The starting design is a 119-residue nanobody that lies against a strand and neighboring helices of its target, a YbaB/EbfC DNA-binding family protein from Actinocatenispora. All structures and binding effects here are predicted by a model, not measured.

Target sequence: MPATTDHERAAGAPPREIDETWIEEAVTHYRQLERRRAELADRVAHADVTIRSGDGLVEIVVGADGAFHDVRIADAALRTLTARDLSRTVLGACQQARTAADWARQKLAEQEFGTEPFGPRG

Starting design: QVQLVESGGGLVQAGGSLRLSCAASGSIFNIVAMGWYRQAPGKQRELVAAISSDGVTIYADSVKGRFTISRDNAKNTVYLQMNSLKPGDTAVYYCNLLKQNGNSFEIYWGQGTQVTVSS

This is the structural model for those sequences.
């Protein structure tokens, strides 16, 4: 943990070149990490994940953050499925979107940081 | 452009075992994850197990300790070992694959294989 709070509280901190260099490096590293996290959040929001139903009649597009971007229903679905069957198909695709978005987000984070910054789940 | 071929389904007695296989072919670069889902009549398709390209696995609570997912990266094939099968495991089992193309991700599905567990 950087000593930023102690430095700020210490009313201008004693002039120690080693302490100042260490603090500057820590602040620079922290700001770089914050910038990379913001860049990852932008990539995640703009990464499209396309989920097709098993019968191919419904497509859902979500961002890797889980936000819904589009729903596409084929004309054939309207001619061949009851409203109940179509609703089940859409709901199934939505449930798959959560898992797929999680995998996509994790993959994007891996690409950005090389190793998981949060560690593996469980 | 991606084809998934499932095999290994069939009829089995309760308490028995089956091993499902799913081979991916076609444009199969940048696979993010492969997995198994199942759908019983009148129910929604639900996740059973999935494995990432890095080997991270997840399982539905209902199958933990009984089912094991594994993969052979050289063959782009995923396996589902199903032990201690119960009649409630009866379903059509579908393989899927999540693929990355640049900043886009897409899921592909197999045709499904029937698993029937008799008492």
């Amino acid at each position: 943990m950087p000593a930023t709070t102690d430095h700020e509280r210490a009313a201008g901190a004693p002039p120690r070149e080693i302490d100042e260099t260490w603090i500057e490096e820590a602040v620079t590293h922290y700001r770089q990490l914050e910038r990379r996290r913001a860049e990852l959040a932008d990539r995640v929001a703009h990464a499209d994940v396309t989920i097709r139903s098993g019968d191919g009649l419904v497509e859902i597009v979500v961002g890797a953050d889980g936000a819904f971007h589009d729903v596409r229903i084929a004309d054939a679905a309207l001619r061949t499925l009851t409203a109940r069957d179509l609703s089940r198909t859409v709901l199934g695709a939505c449930q798959q979107a959560r898992t797929a978005a999680d995998w996509a987000r994790q993959k994007l984070a891996e690409q950005e940081f090389g190793t998981e910054p949060f560690g593996p789940r469980g | 452009q991606v084809q998934l071929v499932e095999s290994g389904g069939g009829l089995v007695q309760a308490g028995g075992s089956l091993r499902l296989s799913c081979a991916a072919s076609g444009s199969i670069f940048n696979i993010v994850a492969m997995g198994w889902y199942r759908q019983a009549p009148g129910k929604q398709r639900e996740l059973v197990a999935a494995i990432s390209s890095d080997g991270v696995t997840i399982y539905a609570d209902s199958v933990k300790g009984r089912f094991t997912i594994s993969r052979d990266n050289a063959k782009n094939t995923v396996y589902l070992q199903m032990n201690s099968l119960k009649p409630g495991d009866t379903a059509v089992y579908y393989c899927n694959l999540l693929k990355q193309n640049g900043n886009s991700f897409e899921i592909y599905w197999g045709q499904g294989t029937q698993v029937t567990v008799s008492s």

Residues are numbered sequentially along each chain, not by an antibody scheme. The binder's CDR3 pairs backbone to backbone with the target strand at D48 and T50, while binder V32, A33, A50, S52, I58 and L98 gather around target W103 on a helix. Framework residues reach target L91, Q95 and Q96. All substitutions are in the binder, each made on the best version so far, called the working design.

## Round 1: Q100E+I107L

In CDR3, Q100 hydrogen-bonds to target Q111, and I107 pairs with the backbone of target T50 while resting against I51 and A100. After Q100E+I107L, the binder is predicted to bind more loosely, so the starting design stands.

E100 keeps the hydrogen bond, but L107 leaves target A100. Binder N103 also loses its backbone pairing, and binder Q44 its hydrogen bond. The loop may sit less well, though neither substitution can be singled out.

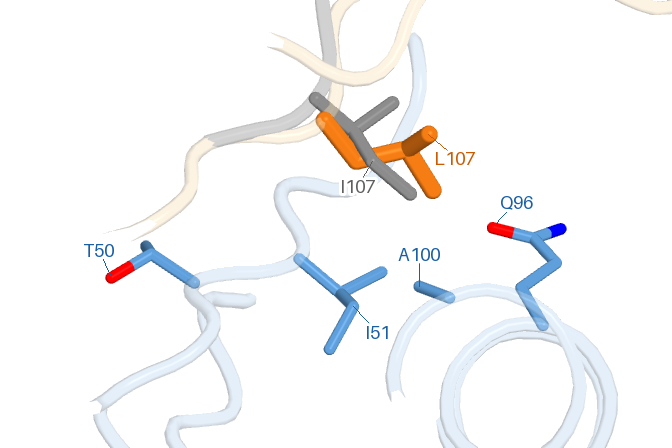
I107L beside target T50, I51, Q96 and A100, with the old side chain gray, the new one orange and target residues blue. Dashes in these pictures mark polar contacts in a single prediction; only those that persist from model to model count as bonds in the text.

## Round 2: A33N

A33 in CDR1 lies against target W103. For A33N, the model expects binding to hold, and the working design is unchanged.

Asparagine still meets the ring, although binder V32, L98 and F105 each give up some packing. The position seems to accept a slightly larger, polar residue without benefit.

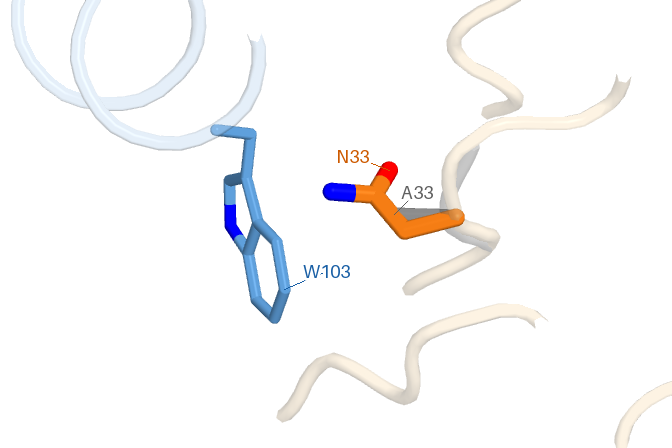
A33N beside target W103.

## Round 3: S52L

S52 in CDR2 also touches target W103. The complex with the S52L binder is predicted to be looser than with the working design, so serine stays.

Leucine keeps the contact, while binder I107 parts from target A100. The extra bulk may shift how the binder sits.

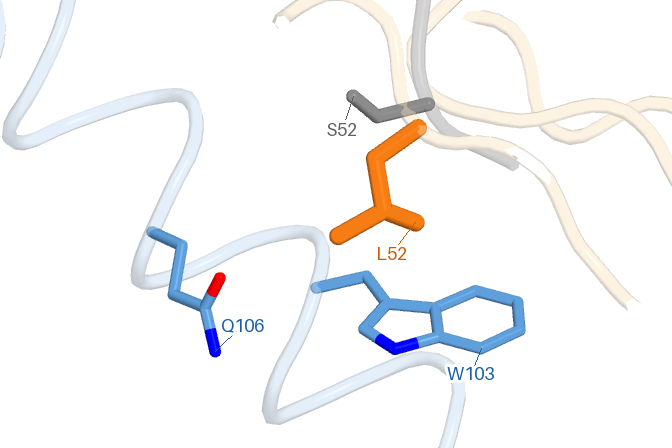
S52L beside target W103 and Q106.

## Round 4: S53D

S53 in CDR2 only grazes target K107. S53D is predicted to improve binding, and it enters the working design.

Aspartate forms a salt bridge with that lysine. This attraction plausibly outweighs both the nearby negative charge of target E110 and the loss of binder Q44's hydrogen bond to target Q95.

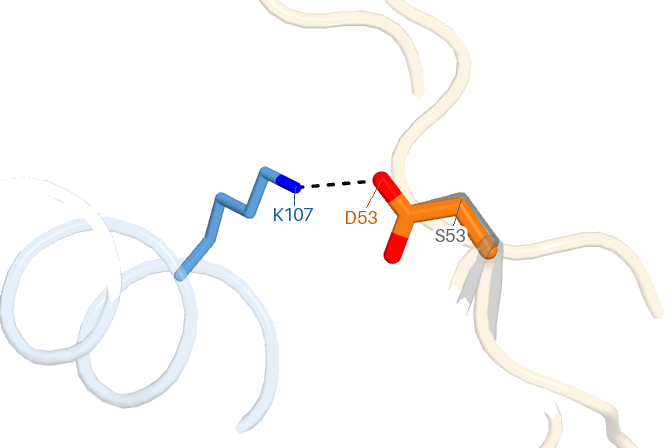
S53D beside target K107.

## Round 5: D53E+F105G

D53 holds the salt bridge to target K107. F105 in CDR3 pairs with the target strand and sets its ring against target V49, A104 and L108. The expected effect of D53E+F105G is much weaker binding, and both are dropped.

The model cannot place this binder reliably, so there are no new contacts to read. Glycine removes a hydrophobic ring and makes the backbone more flexible, a plausible cause that this round alone cannot isolate.

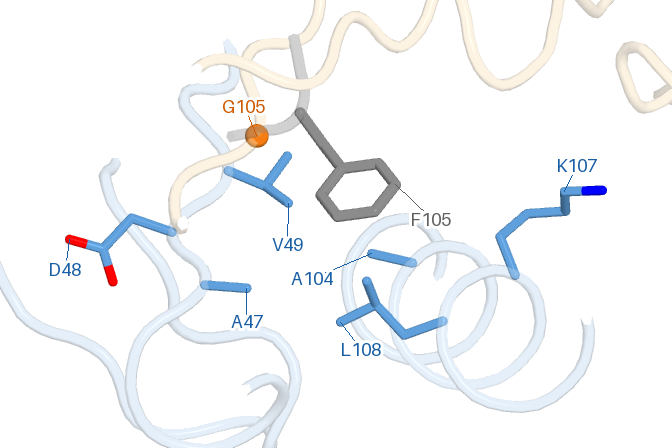
F105G among target V49, A104, L108 and their neighbors.

## Round 6: I58K+E106N

I58 in CDR2 rests on target W103, and E106 in CDR3 forms a salt bridge with target R52. Per the model, I58K+E106N boosts predicted affinity, and both are carried forward.

K58 finds no lasting partner, and N106 only brushes target T50. Binder Q44 regains its bond to target Q95, while binder N103 loses those to the backbone of target R43 and H46. These contacts do not explain the gain or show which substitution brings it.

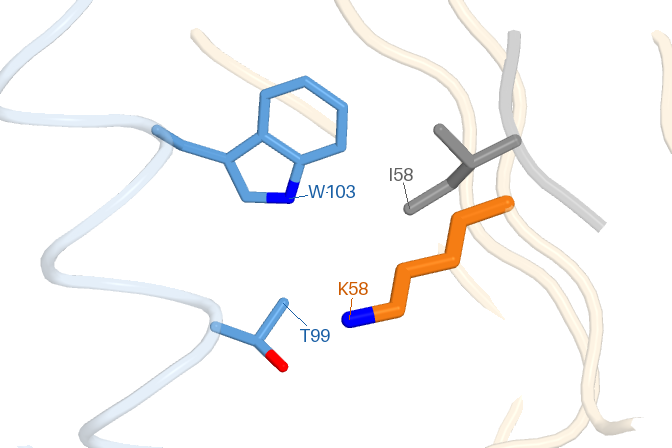
I58K beside target T99 and W103.

## Round 7: S104W

S104 in CDR3 makes glancing contact with target D48. After S104W, the binder is expected to bind far more loosely, so serine remains.

Tryptophan presses against that aspartate, and binder F105 loses touch with target A47. A bulky ring may suit neither the charged neighbor nor the adjacent strand pairing.

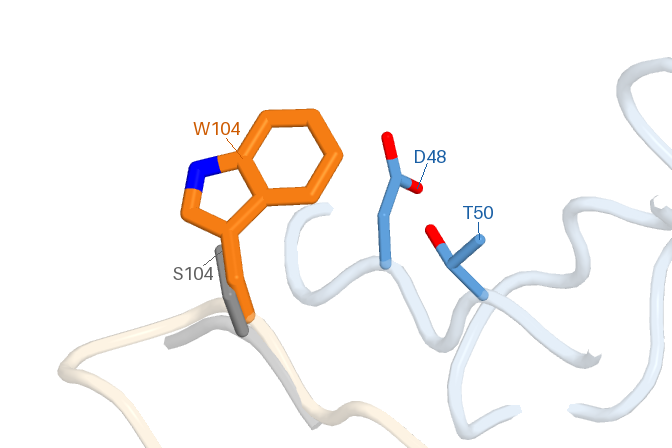
S104W beside target D48 and T50.

## Round 8: D53E

D53 pairs its charge with target K107. For D53E, the model expects binding to stay about level, and aspartate is retained.

Glutamate makes the same salt bridge, suggesting that charge matters more than length here. This also points to F105G as the cause in round 5, although the background has since changed.

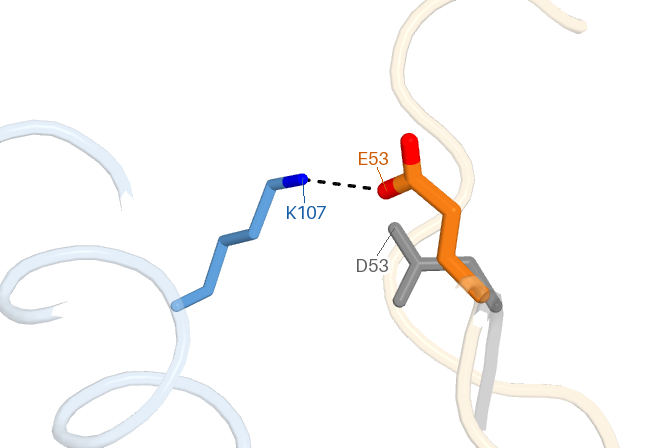
D53E beside target K107.

## Round 9: L98F+S104L

In CDR3, L98 sits against target A100 and W103, and S104 skims target D48. The complex bearing L98F+S104L is modelled as much looser than with the working design, and neither is kept.

F98 meets target W103 and A104, while L104 adds no firm contact. Binder Y37, G42 and S52 lose their contacts with target Q96, R88 and W103, respectively. Added bulk at either site may displace the binder.

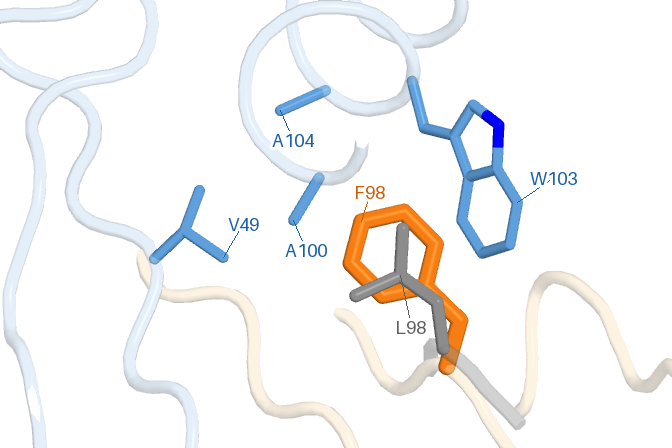
L98F among target V49, A100, W103 and A104.

## Round 10: F105W

F105 nestles among target A47, V49, A104 and L108. F105W is predicted to impair binding severely and is set aside.

Tryptophan preserves the backbone pairing and trades target A47 for D48 and K107, while binder Q44 and N103 lose contacts. The larger ring probably fits poorly between strand and helix, despite touching more residues.

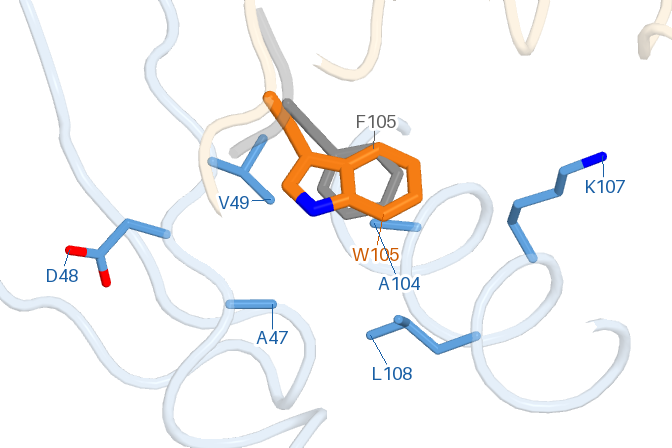
F105W among target A47, D48, V49, A104, K107 and L108.

## Round 11: F105H

F105 occupies that same hydrophobic patch. The computed effect of F105H is that binding gets much weaker, so phenylalanine stays.

No dependable bound arrangement emerges. Histidine is smaller and more polar, and together with the glycine and tryptophan results it suggests a need for a nonpolar side chain of phenylalanine's size.

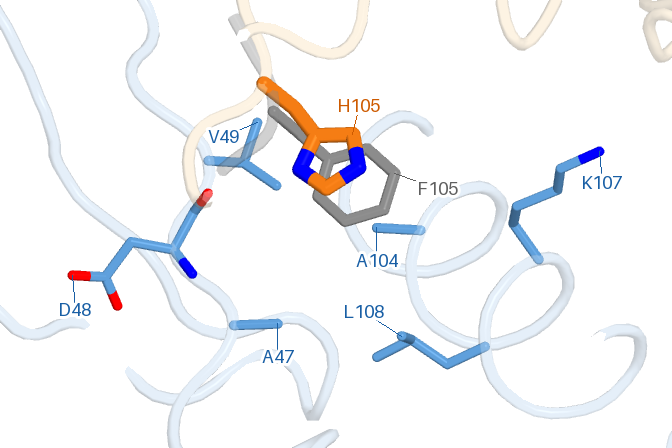
F105H among target A47, V49, A104, L108 and their neighbors.

## Round 12: K58N

K58 has no consistent partner on the target. Per the model, K58N lowers predicted affinity, and lysine is kept.

Asparagine has no partner either, and binder G42 loses its backbone hydrogen bond to target R88. Lysine's charge may help at a distance, but local contacts offer no explanation.

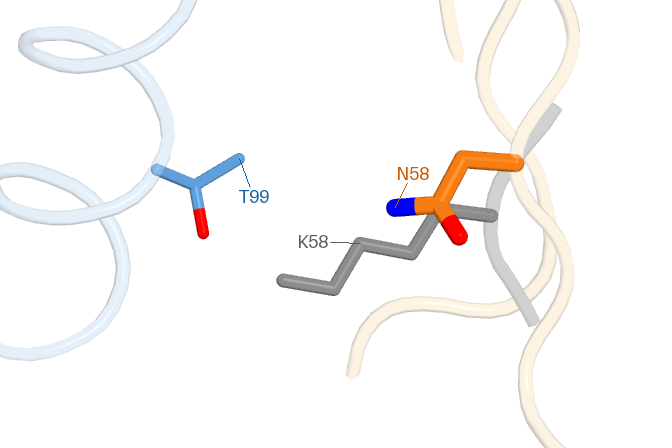
K58N near target T99.

## Round 13: V56I+K58H

In CDR2, V56 leans on target W103, while K58 makes no regular contact. After V56I+K58H, the binder is predicted to bind much more loosely, and the pair is discarded.

H58 now touches the ring and I56 does not. Binder Q44, A50 and W109 gain contacts as Y37, G42 and L98 lose some. This suggests a less favorable seating, which either substitution could cause.

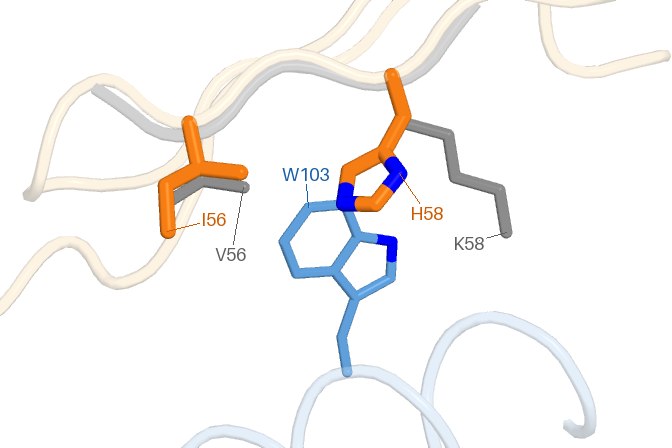
V56I+K58H beside target W103, with the old binder laid onto the new pose.

## Round 14: A33R+N106S

A33 contacts target W103, and N106 lightly touches target T50. For A33R+N106S, the model expects binding to fall sharply, leaving the working design as it is.

Both new residues keep those contacts. Binder W109 gains a hydrogen bond to target Q96, but framework Y37, G42 and Q44 lose contacts. Arginine may crowd the interface, though its effect is not separated from serine's.

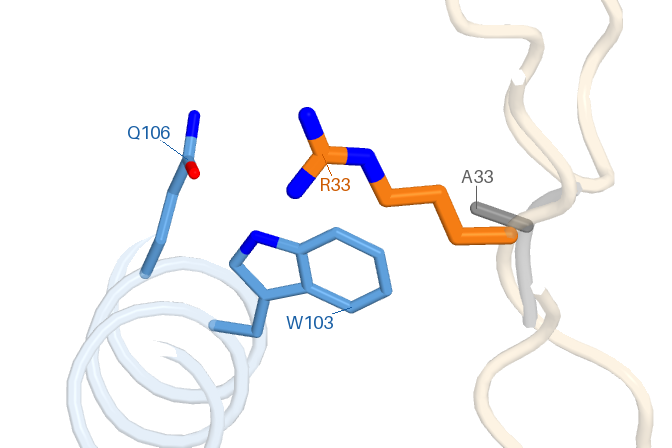
A33R beside target W103 and Q106, with the old binder laid onto the new pose.

## Round 15: I107T

I107 pairs with the backbone of target T50 and touches target I51 and A100. The complex bearing I107T is predicted to be tighter than with the working design, and the substitution is adopted.

Threonine gives up only target A100, and binder A50 comes against target W103. Losing target A100 is therefore unlikely to explain round 1 by itself. Unlike leucine, threonine keeps the beta branching that favors strands, and its smaller size may let the binder settle closer.

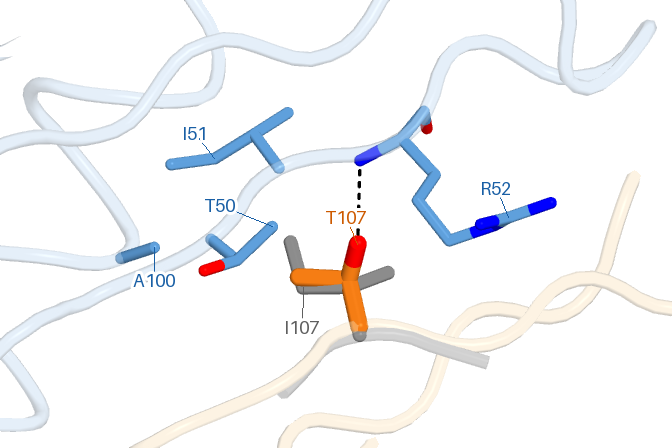
I107T beside target T50, I51, R52 and A100.

## The final design and what the target favors

The best design carries S53D+I58K+E106N+I107T. It is predicted to bind far better than the start, with a confidently modelled interface.

Final design: QVQLVESGGGLVQAGGSLRLSCAASGSIFNIVAMGWYRQAPGKQRELVAAISDDGVTKYADSVKGRFTISRDNAKNTVYLQMNSLKPGDTAVYYCNLLKQNGNSFNTYWGQGTQVTVSS

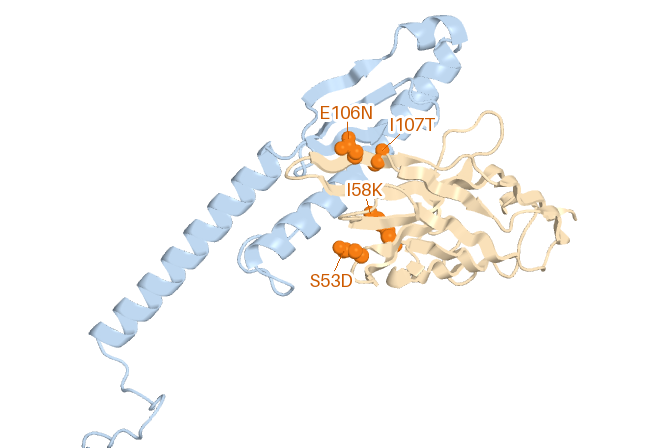
The whole final complex, with the target pale blue, the binder pale orange and side chains that differ from the start as orange spheres.

The predictions favor a binder whose N103, F105 and T107 pair with the target strand at D48 and T50. Phenylalanine is strongly preferred at binder position 105, against target V49, A104 and L108, and threonine does best of those tried at binder position 107.

Around target W103, they favor keeping the small or aliphatic binder residues V32, A33, A50, S52, V56 and L98, with an acidic residue at binder position 53 facing target K107. Binder K58 and N106 are favored together, for unclear reasons. Framework Y37, G42, Q44 and W109 complete the interface, and several large predicted losses coincide with broken contacts there.

The predictions argue against replacing binder F105 or adding bulk at binder positions 52 and 104. Evidence from paired substitutions also cautions, less firmly, against large residues at binder positions 33, 56 and 98.